# Mutating a minibinder against a 14-3-3 domain-containing protein

The target is a eukaryotic 14-3-3 domain-containing protein.

Target sequence: MSVNASSETYLERVGIVDKSREAYQAAFDISTENMQPTHPIRLGLALNFSVFYYEILGSREQACELAKKAFDDAIAELDQLTEDSYKDSTLIMQLLRDNLTLWTSDNTEETEEGREN

Starting binder sequence: MSEEKKEALEFLRKAVSLLEEGPDNVEEVMRLLQEYRIGNPNANFIFALIWRLILLLIAGDTEGFEEVLEAAIEEYEEEEEEAEEEQ

In silico complex, binder last:
């Protein structure tokens, strides 16, 4: 159990978030060095890593950059798709694009949040 | 000790068991990751760790896989032992 209740628990949580980022980055680097951009594992990792940036780190810009690059790289090499992987790969690509659309669509949320205009 | 840590450890053990059977189970682990994704910092470390383990397995780096796994389990087991001593 933690020796210091709330303050050490907070610091431990911040440390775990940074360790998570490092683990994701290490995995991401392996995937880009060893797999084609259309590989469903590489795409799935990019999707999860981008969601981590958005939901946990609170960085919409980094989340969008990561998702967009993964999507664009896969589009550029669509001829790498195989019969065994194309269903999974295209599904994940759709999810990446859906997230990008949602994360870059500020006008709907700002208008609906009801600031007086 | 905390419910969040126990849940994360159980998920880690389940995912590792599947991965140790070979790469055929990677798709199932990916599906479990999507279903279990939550805003819990401990769960997010486990997700990132499992992704790292998947990629090490696929790259054929068995030594790296074992090192990362043992380090992660040791960290969680150390926390569990301290909690039991407080009782």
């Amino acid at each position: 159990m933690s020796v210091n209740a709330s303050s050490e628990t907070y610091l431990e949580r911040v440390g775990i978030v940074d360790k998570s980022r490092e683990a994701y980055q290490a995995a991401f680097d392996i995937s880009t060095e060893n797999m084609q951009p259309t590989h469903p594992i590489r795409l799935g990792l990019a999707l999860n890593f981008s969601v981590f940036y958005y939901e946990i780190l609170g960085s919409r810009e980094q989340a969008c950059e990561l998702a967009k690059k993964a999507f664009d790289d896969a589009i550029a090499e669509l001829d790498q798709l195989t019969e065994d992987s194309y269903k999974d790969s295209t599904l994940i690509m759709q999810l990446l694009r859906d997230n990008l659309t949602l994360w870059t669509s500020d006008n709907t949320e700002e208008t609906e949040e009801g600031r007086e205009n | 000790m905390s419910e969040e840590k126990k849940e994360a450890l159980e998920f880690l053990r389940k995912a590792v068991s599947l991965l140790e059977e070979g790469p055929d189970n990677v798709e199932e682990v990916m599906r479990l990751l999507q279903e279990y994704r939550i805003g819990n910092p401990n769960a997010n470390f486990i997700f990132a760790l499992i992704w790292r383990l998947i990629l090490l397995l696929i790259a054929g780096d068995t030594e790296g896989f074992e090192e990362v796994l043992e380090a992660a389990i040791e960290e969680y087991e150390e926390e569990e032992e301290e909690a039991e001593e407080e009782q």

Every structure and every effect on binding here is a computational prediction, not a measurement.

## 1. L55A

The predicted effect of L55A on binding is strongly favorable. In the binder's third helix, Leu55 lies against target Ala27, Ile30, Ser31, Met35 and Ile41, whereas alanine reaches only Ile30. Binder Arg52 gains contact with target Ala27, and binder Ala59 with target Asn34, while binder Val26 and Phe45 lose target Ile41 and Ile16, respectively. The smaller side chain may let the helix settle more comfortably. This variant becomes the parent.

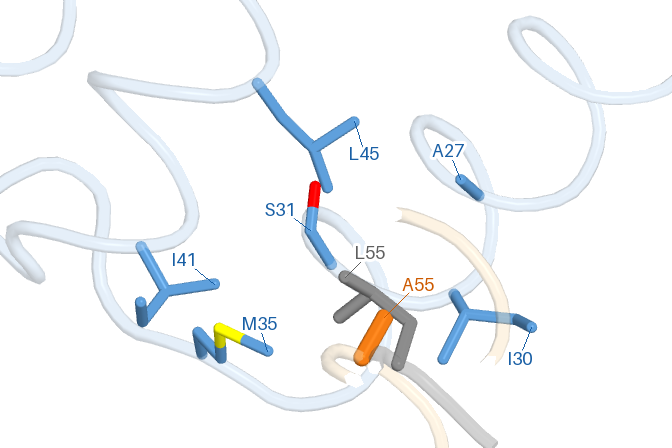
L55A, with the old side chain gray, the new one orange, and target Ala27, Ile30, Ser31, Met35, Ile41 and Leu45 blue. Only one of the repeated predictions is pictured each time, with dashes for its possible hydrogen bonds; the text follows the consensus of the predictions, so the two can differ.

## 2. A55K

Predicted affinity for A55K is severely compromised. The parent's Ala55 rests on target Ile30, but with lysine the binder cannot be placed reliably. A long, charged side chain probably fits poorly against this largely nonpolar patch.

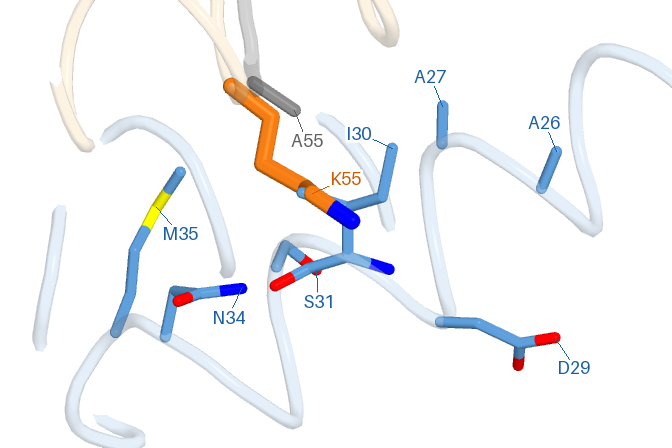
A55K laid onto the parent's pose, near target Ala27, Ile30, Ser31 and Met35.

## 3. F45V

As a result of F45V, much predicted affinity is lost. Binder Phe45, early in helix 3, lies against target Lys19 and Ser20. Valine keeps the backbone hydrogen bond to Ser20 but leans on target Ile16 instead. It seems too short to cover the surface that the ring covers.

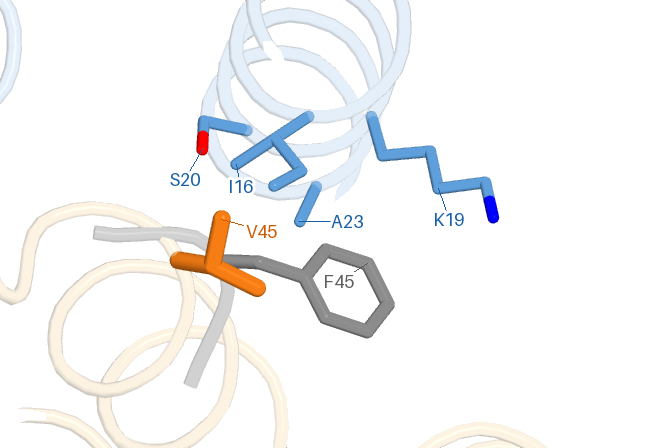
F45V with target Ile16, Lys19, Ser20 and Ala23.

## 4. F45I

Put simply, F45I is predicted to make the binder stick far less tightly. Isoleucine retains the contact with target Lys19 and the backbone hydrogen bond to target Ser20, and adds target Ile16. Like valine, it loses the packing against Ser20, suggesting that a flat ring suits this spot better than a branched aliphatic group.

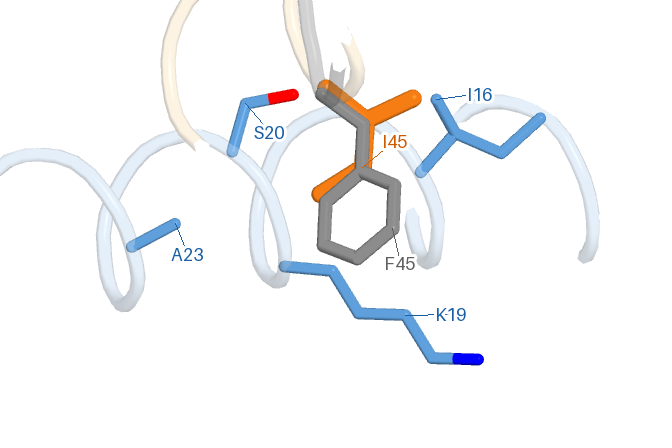
F45I with target Ile16, Lys19, Ser20 and Ala23.

## 5. R52S

Here R52S lowers predicted binding. Binder Arg52, in helix 3, lies across target Ala26 and Ala27, presumably using its hydrocarbon stem. With serine the binder adopts another pose, where the new residue hydrogen-bonds to target Ser20. That arrangement apparently does not make up for the one it replaces.

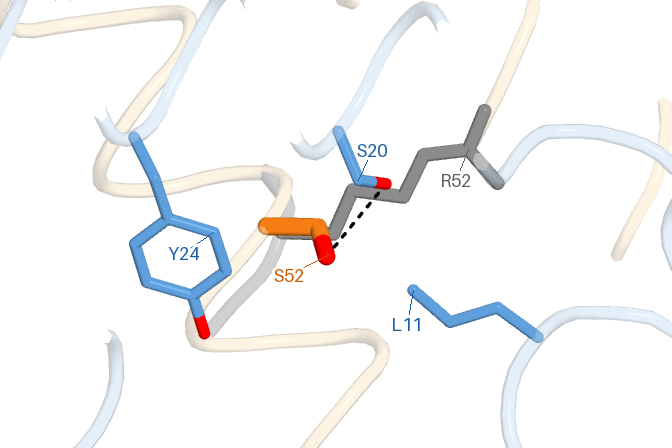
R52S with the parent laid onto the new pose, near target Leu11, Ser20 and Tyr24.

## 6. A48P

Given A48P, the binder is expected to bind about as well as before. Binder Ala48, in helix 3, nestles among target Ser20, Ala23 and Tyr24, whereas proline only grazes Tyr24 in a changed pose. Proline usually strains a helix, and the contacts do not explain why it is tolerated. The parent keeps alanine.

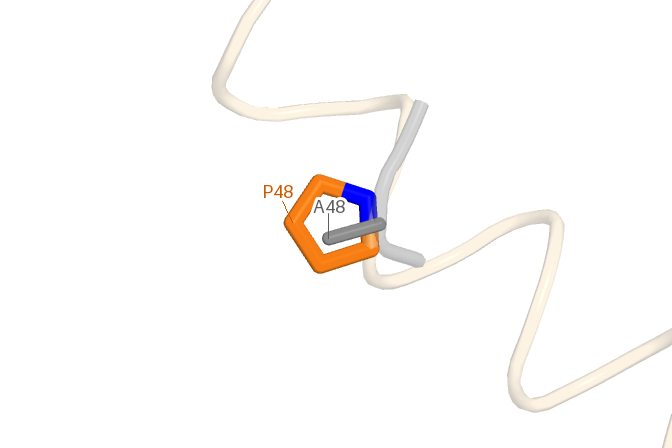
A48P with the parent laid onto the new pose, and no target residue close enough to draw.

## 7. A48I

The computed effect of A48I is strongly detrimental. No dependable pose emerges. In the parent's arrangement, the space bounded by target Ser20, Ala23 and Tyr24 accommodates alanine's methyl group, and a bulky, branched isoleucine would probably push the helices apart.

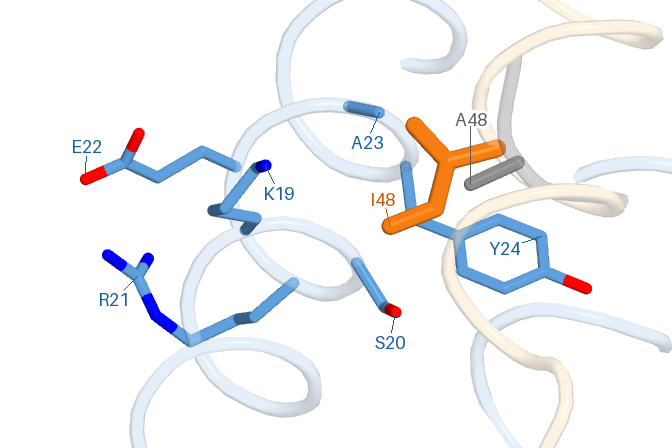
A48I laid onto the parent's pose, near target Ser20, Ala23 and Tyr24.

## 8. R52Y

Modelled affinity for R52Y is badly compromised. The parent's arginine rests on target Ala26 and Ala27, but the variant's position on the target is uncertain. A rigid ring may be unable to follow this surface as a flexible chain can.

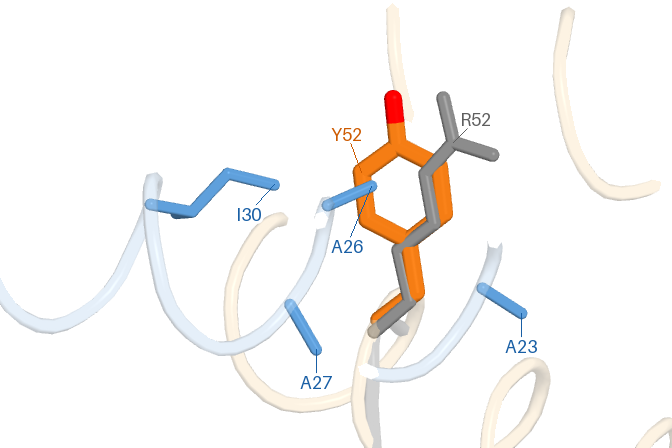
R52Y laid onto the parent's pose, near target Ala23, Ala26, Ala27 and Ile30.

## 9. L56K

With L56K, a great deal of predicted affinity is lost. Binder Leu56, in helix 3, makes a hydrophobic contact with target Ile30, and the lysine variant yields no trustworthy pose. Putting a charge there plausibly spoils the nonpolar cover over Ile30.

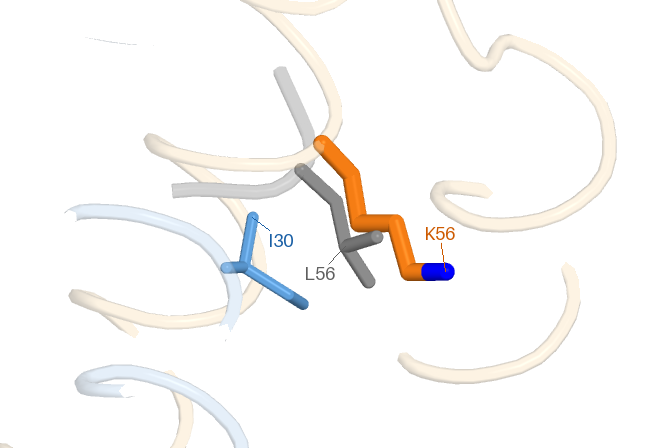
L56K with target Ile30.

## 10. W51F

In short, W51F is predicted to leave the binder sticking much as before. Binder Trp51, in helix 3, touches target Tyr24, Gly44, Leu45 and Asn48, and phenylalanine keeps all but Tyr24. Binder Val26 regains target Ile41, while binder Ala48 loses target Ser20. A smaller aromatic ring appears sufficient, but it brings no clear gain and tryptophan stays.

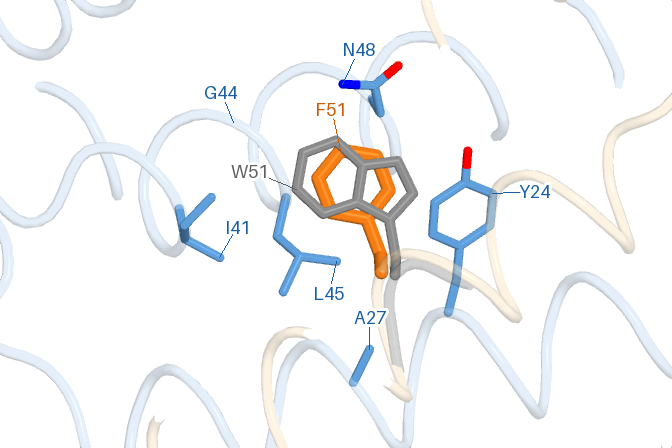
W51F with target Tyr24, Ile41, Gly44, Leu45 and Asn48.

## 11. A55H

Here A55H sharply lowers computed binding. Alanine's contact with target Ile30 gives way to a complex that cannot be modelled with confidence. Histidine, lysine and leucine differ in chemistry yet all fare far worse than alanine, which points to size as their shared problem.

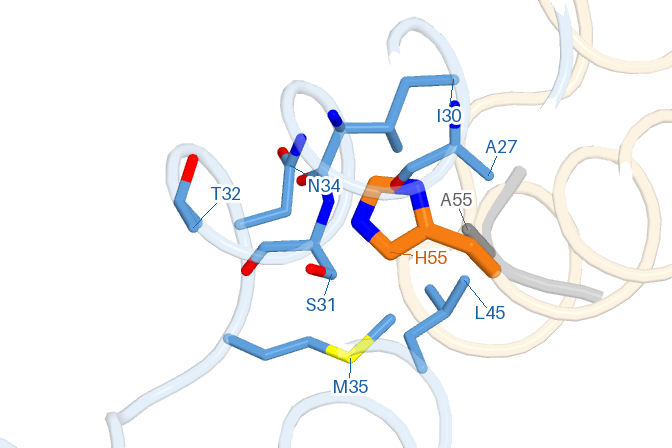
A55H laid onto the parent's pose, near target Ala27, Ile30, Ser31 and Met35.

## 12. I54L

If the binder is given I54L, it is expected to bind worse. Either side chain at this helix 3 position touches target Ile41, and binder Val26 also regains Ile41 in the variant. The contacts do not explain the decline, though isoleucine's shape may fit more snugly.

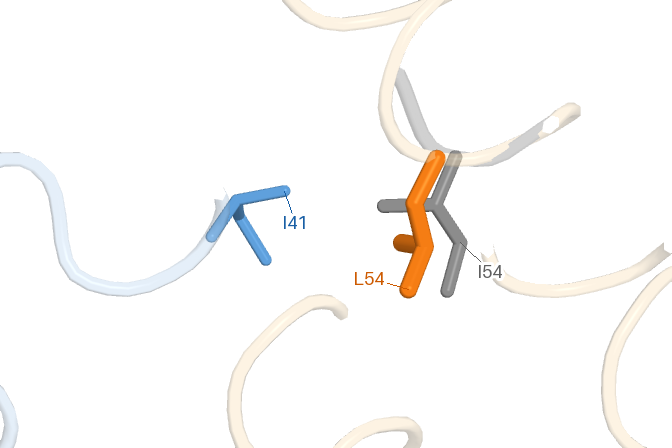
I54L with target Ile41.

## 13. A55P

The predicted effect of A55P is highly detrimental. Where alanine sits against target Ile30, proline gives no reliable placement. Although compact, proline lacks the backbone amide hydrogen that a helix uses, so it may distort this closely fitted stretch.

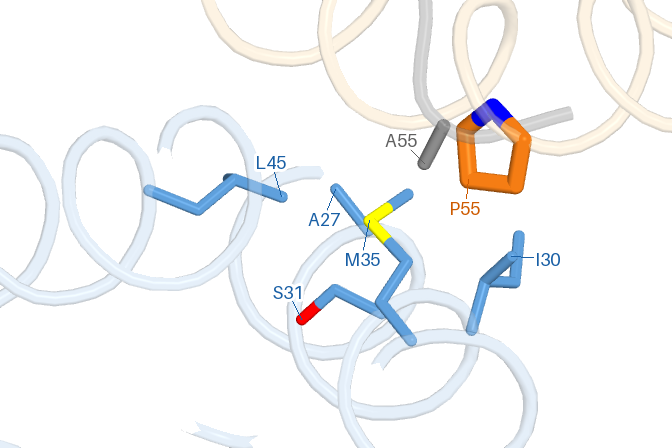
A55P laid onto the parent's pose, near target Ala27, Ile30, Ser31 and Met35.

## 14. W51E

Computed affinity for W51E is heavily compromised. Tryptophan covers target Tyr24, Gly44, Leu45 and Asn48, while the glutamate variant has no convincing docked arrangement. Since phenylalanine is tolerated, the likely cause is the loss of a broad hydrophobic face, the cost of burying a charge, or both.

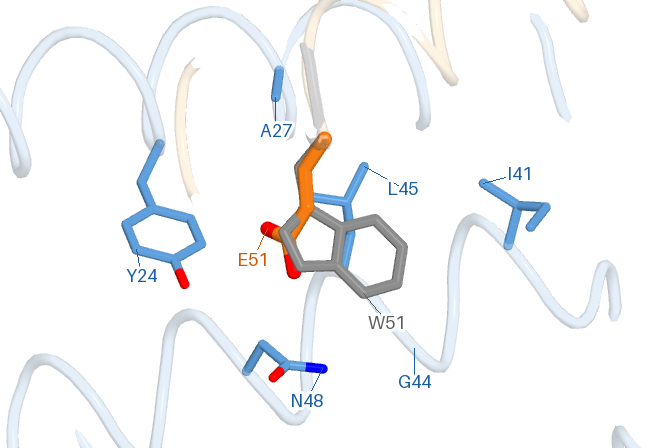
W51E laid onto the parent's pose, near target Tyr24, Gly44, Leu45 and Asn48.

## 15. R52F

As a result of R52F, predicted affinity falls steeply. The binder shifts pose, and residue 52 leaves target Ala26 and Ala27 for target Ile16, Lys19, Ser20 and Ala23. Wider contact at this residue does not make a better interface. Taken with serine and tyrosine, the result suggests that arginine's reach, flexibility or charge supports the parent's pose.

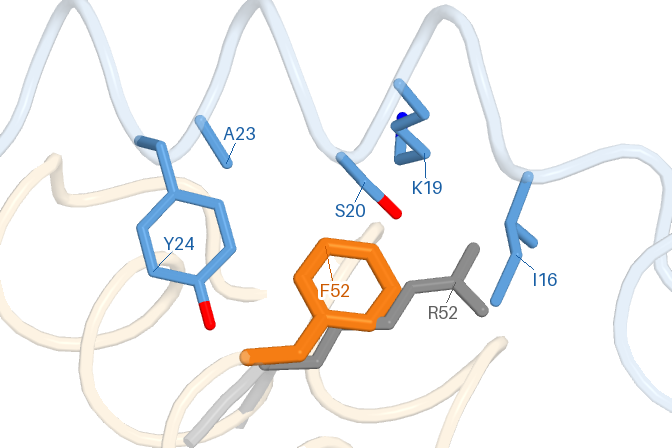
R52F with the parent laid onto the new pose, near target Ile16, Lys19, Ser20 and Ala23.

## 16. F47N

Put simply, F47N is predicted to make the binder stick far more tightly. Binder Phe47, in helix 3, only brushes target Tyr24, whereas asparagine hydrogen-bonds to target Tyr24 and Asn48. Its amide can both donate and accept hydrogen bonds, which probably suits these polar groups and outweighs binder Trp51 losing contact with Tyr24. This variant, which also carries L55A, becomes the parent.

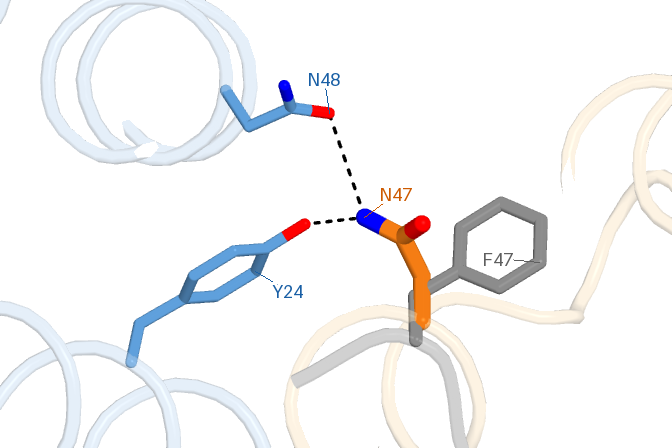
F47N with target Tyr24 and Asn48.

## 17. N44L

Here N44L lowers modelled binding. Binder Asn44, early in helix 3, sits against target Phe52 and Ile56. Leucine keeps these and adds target Val17 and Ser20, while binder Ala55 picks up target Ala27. The added contacts leave the decline unexplained, and asparagine is retained.

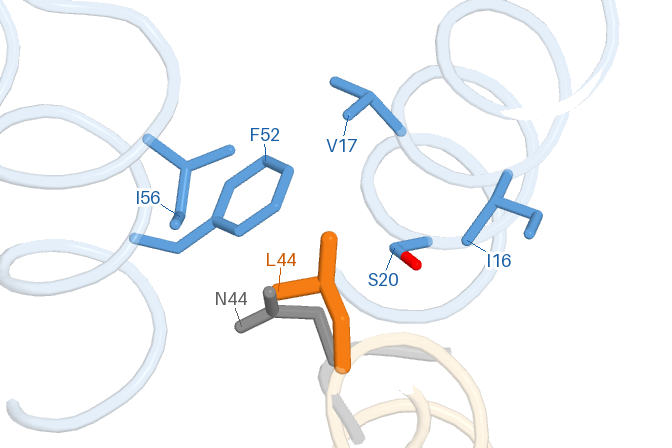
N44L with target Val17, Ser20, Phe52 and Ile56.

## The resulting design

The best design is L55A/F47N, with a confidently modelled interface and far better predicted binding than the start.

Final binder sequence: MSEEKKEALEFLRKAVSLLEEGPDNVEEVMRLLQEYRIGNPNANFINALIWRLIALLIAGDTEGFEEVLEAAIEEYEEEEEEAEEEQ

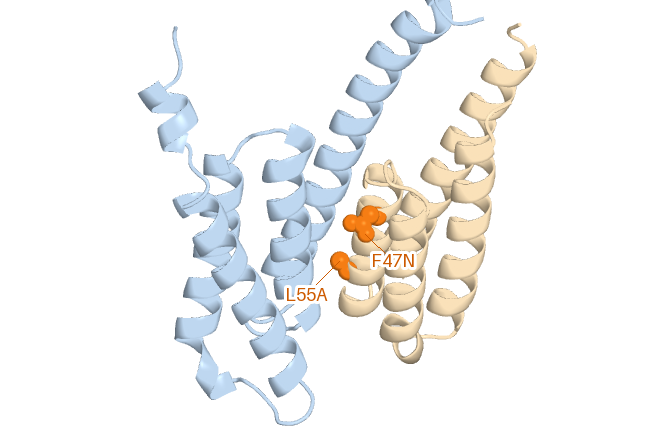
The final complex, with the target pale blue, the binder pale orange and the L55A/F47N side chains as orange spheres.

## What this target wants from a binder

The predictions favor an interface carried by binder helix 3, with small side chains where the approach seems closest: Ala55 against target Ile30, and Ala48 among target Ser20, Ala23 and Tyr24. They favor a hydrogen-bonding residue at binder position 47, where asparagine pairs with target Tyr24 and Asn48.

Aromatic rings are preferred at binder position 45, beside target Lys19, and at position 51, where tryptophan or phenylalanine covers target Gly44, Leu45 and Asn48. Binder Arg52 on target Ala26 and Ala27, binder Ile54 on target Ile41, binder Leu56 on target Ile30, and binder Asn44 on target Phe52 and Ile56 each outperform the replacements tried.

Other modelled contacts are untested by mutation. These include binder Ile58 against target Met35 and Ile41, a hydrogen bond from binder Arg37 to target Asn48, and a salt bridge from binder Glu75 to target Lys19.

On the binder, the predictions argue against bulk or proline at 55, isoleucine at 48, valine or isoleucine at 45, glutamate at 51, lysine at 56, serine or aromatic rings at 52, and leucine at 44 or 54. Overall they favor matching size and polarity to the local surface over simply adding hydrophobic contact.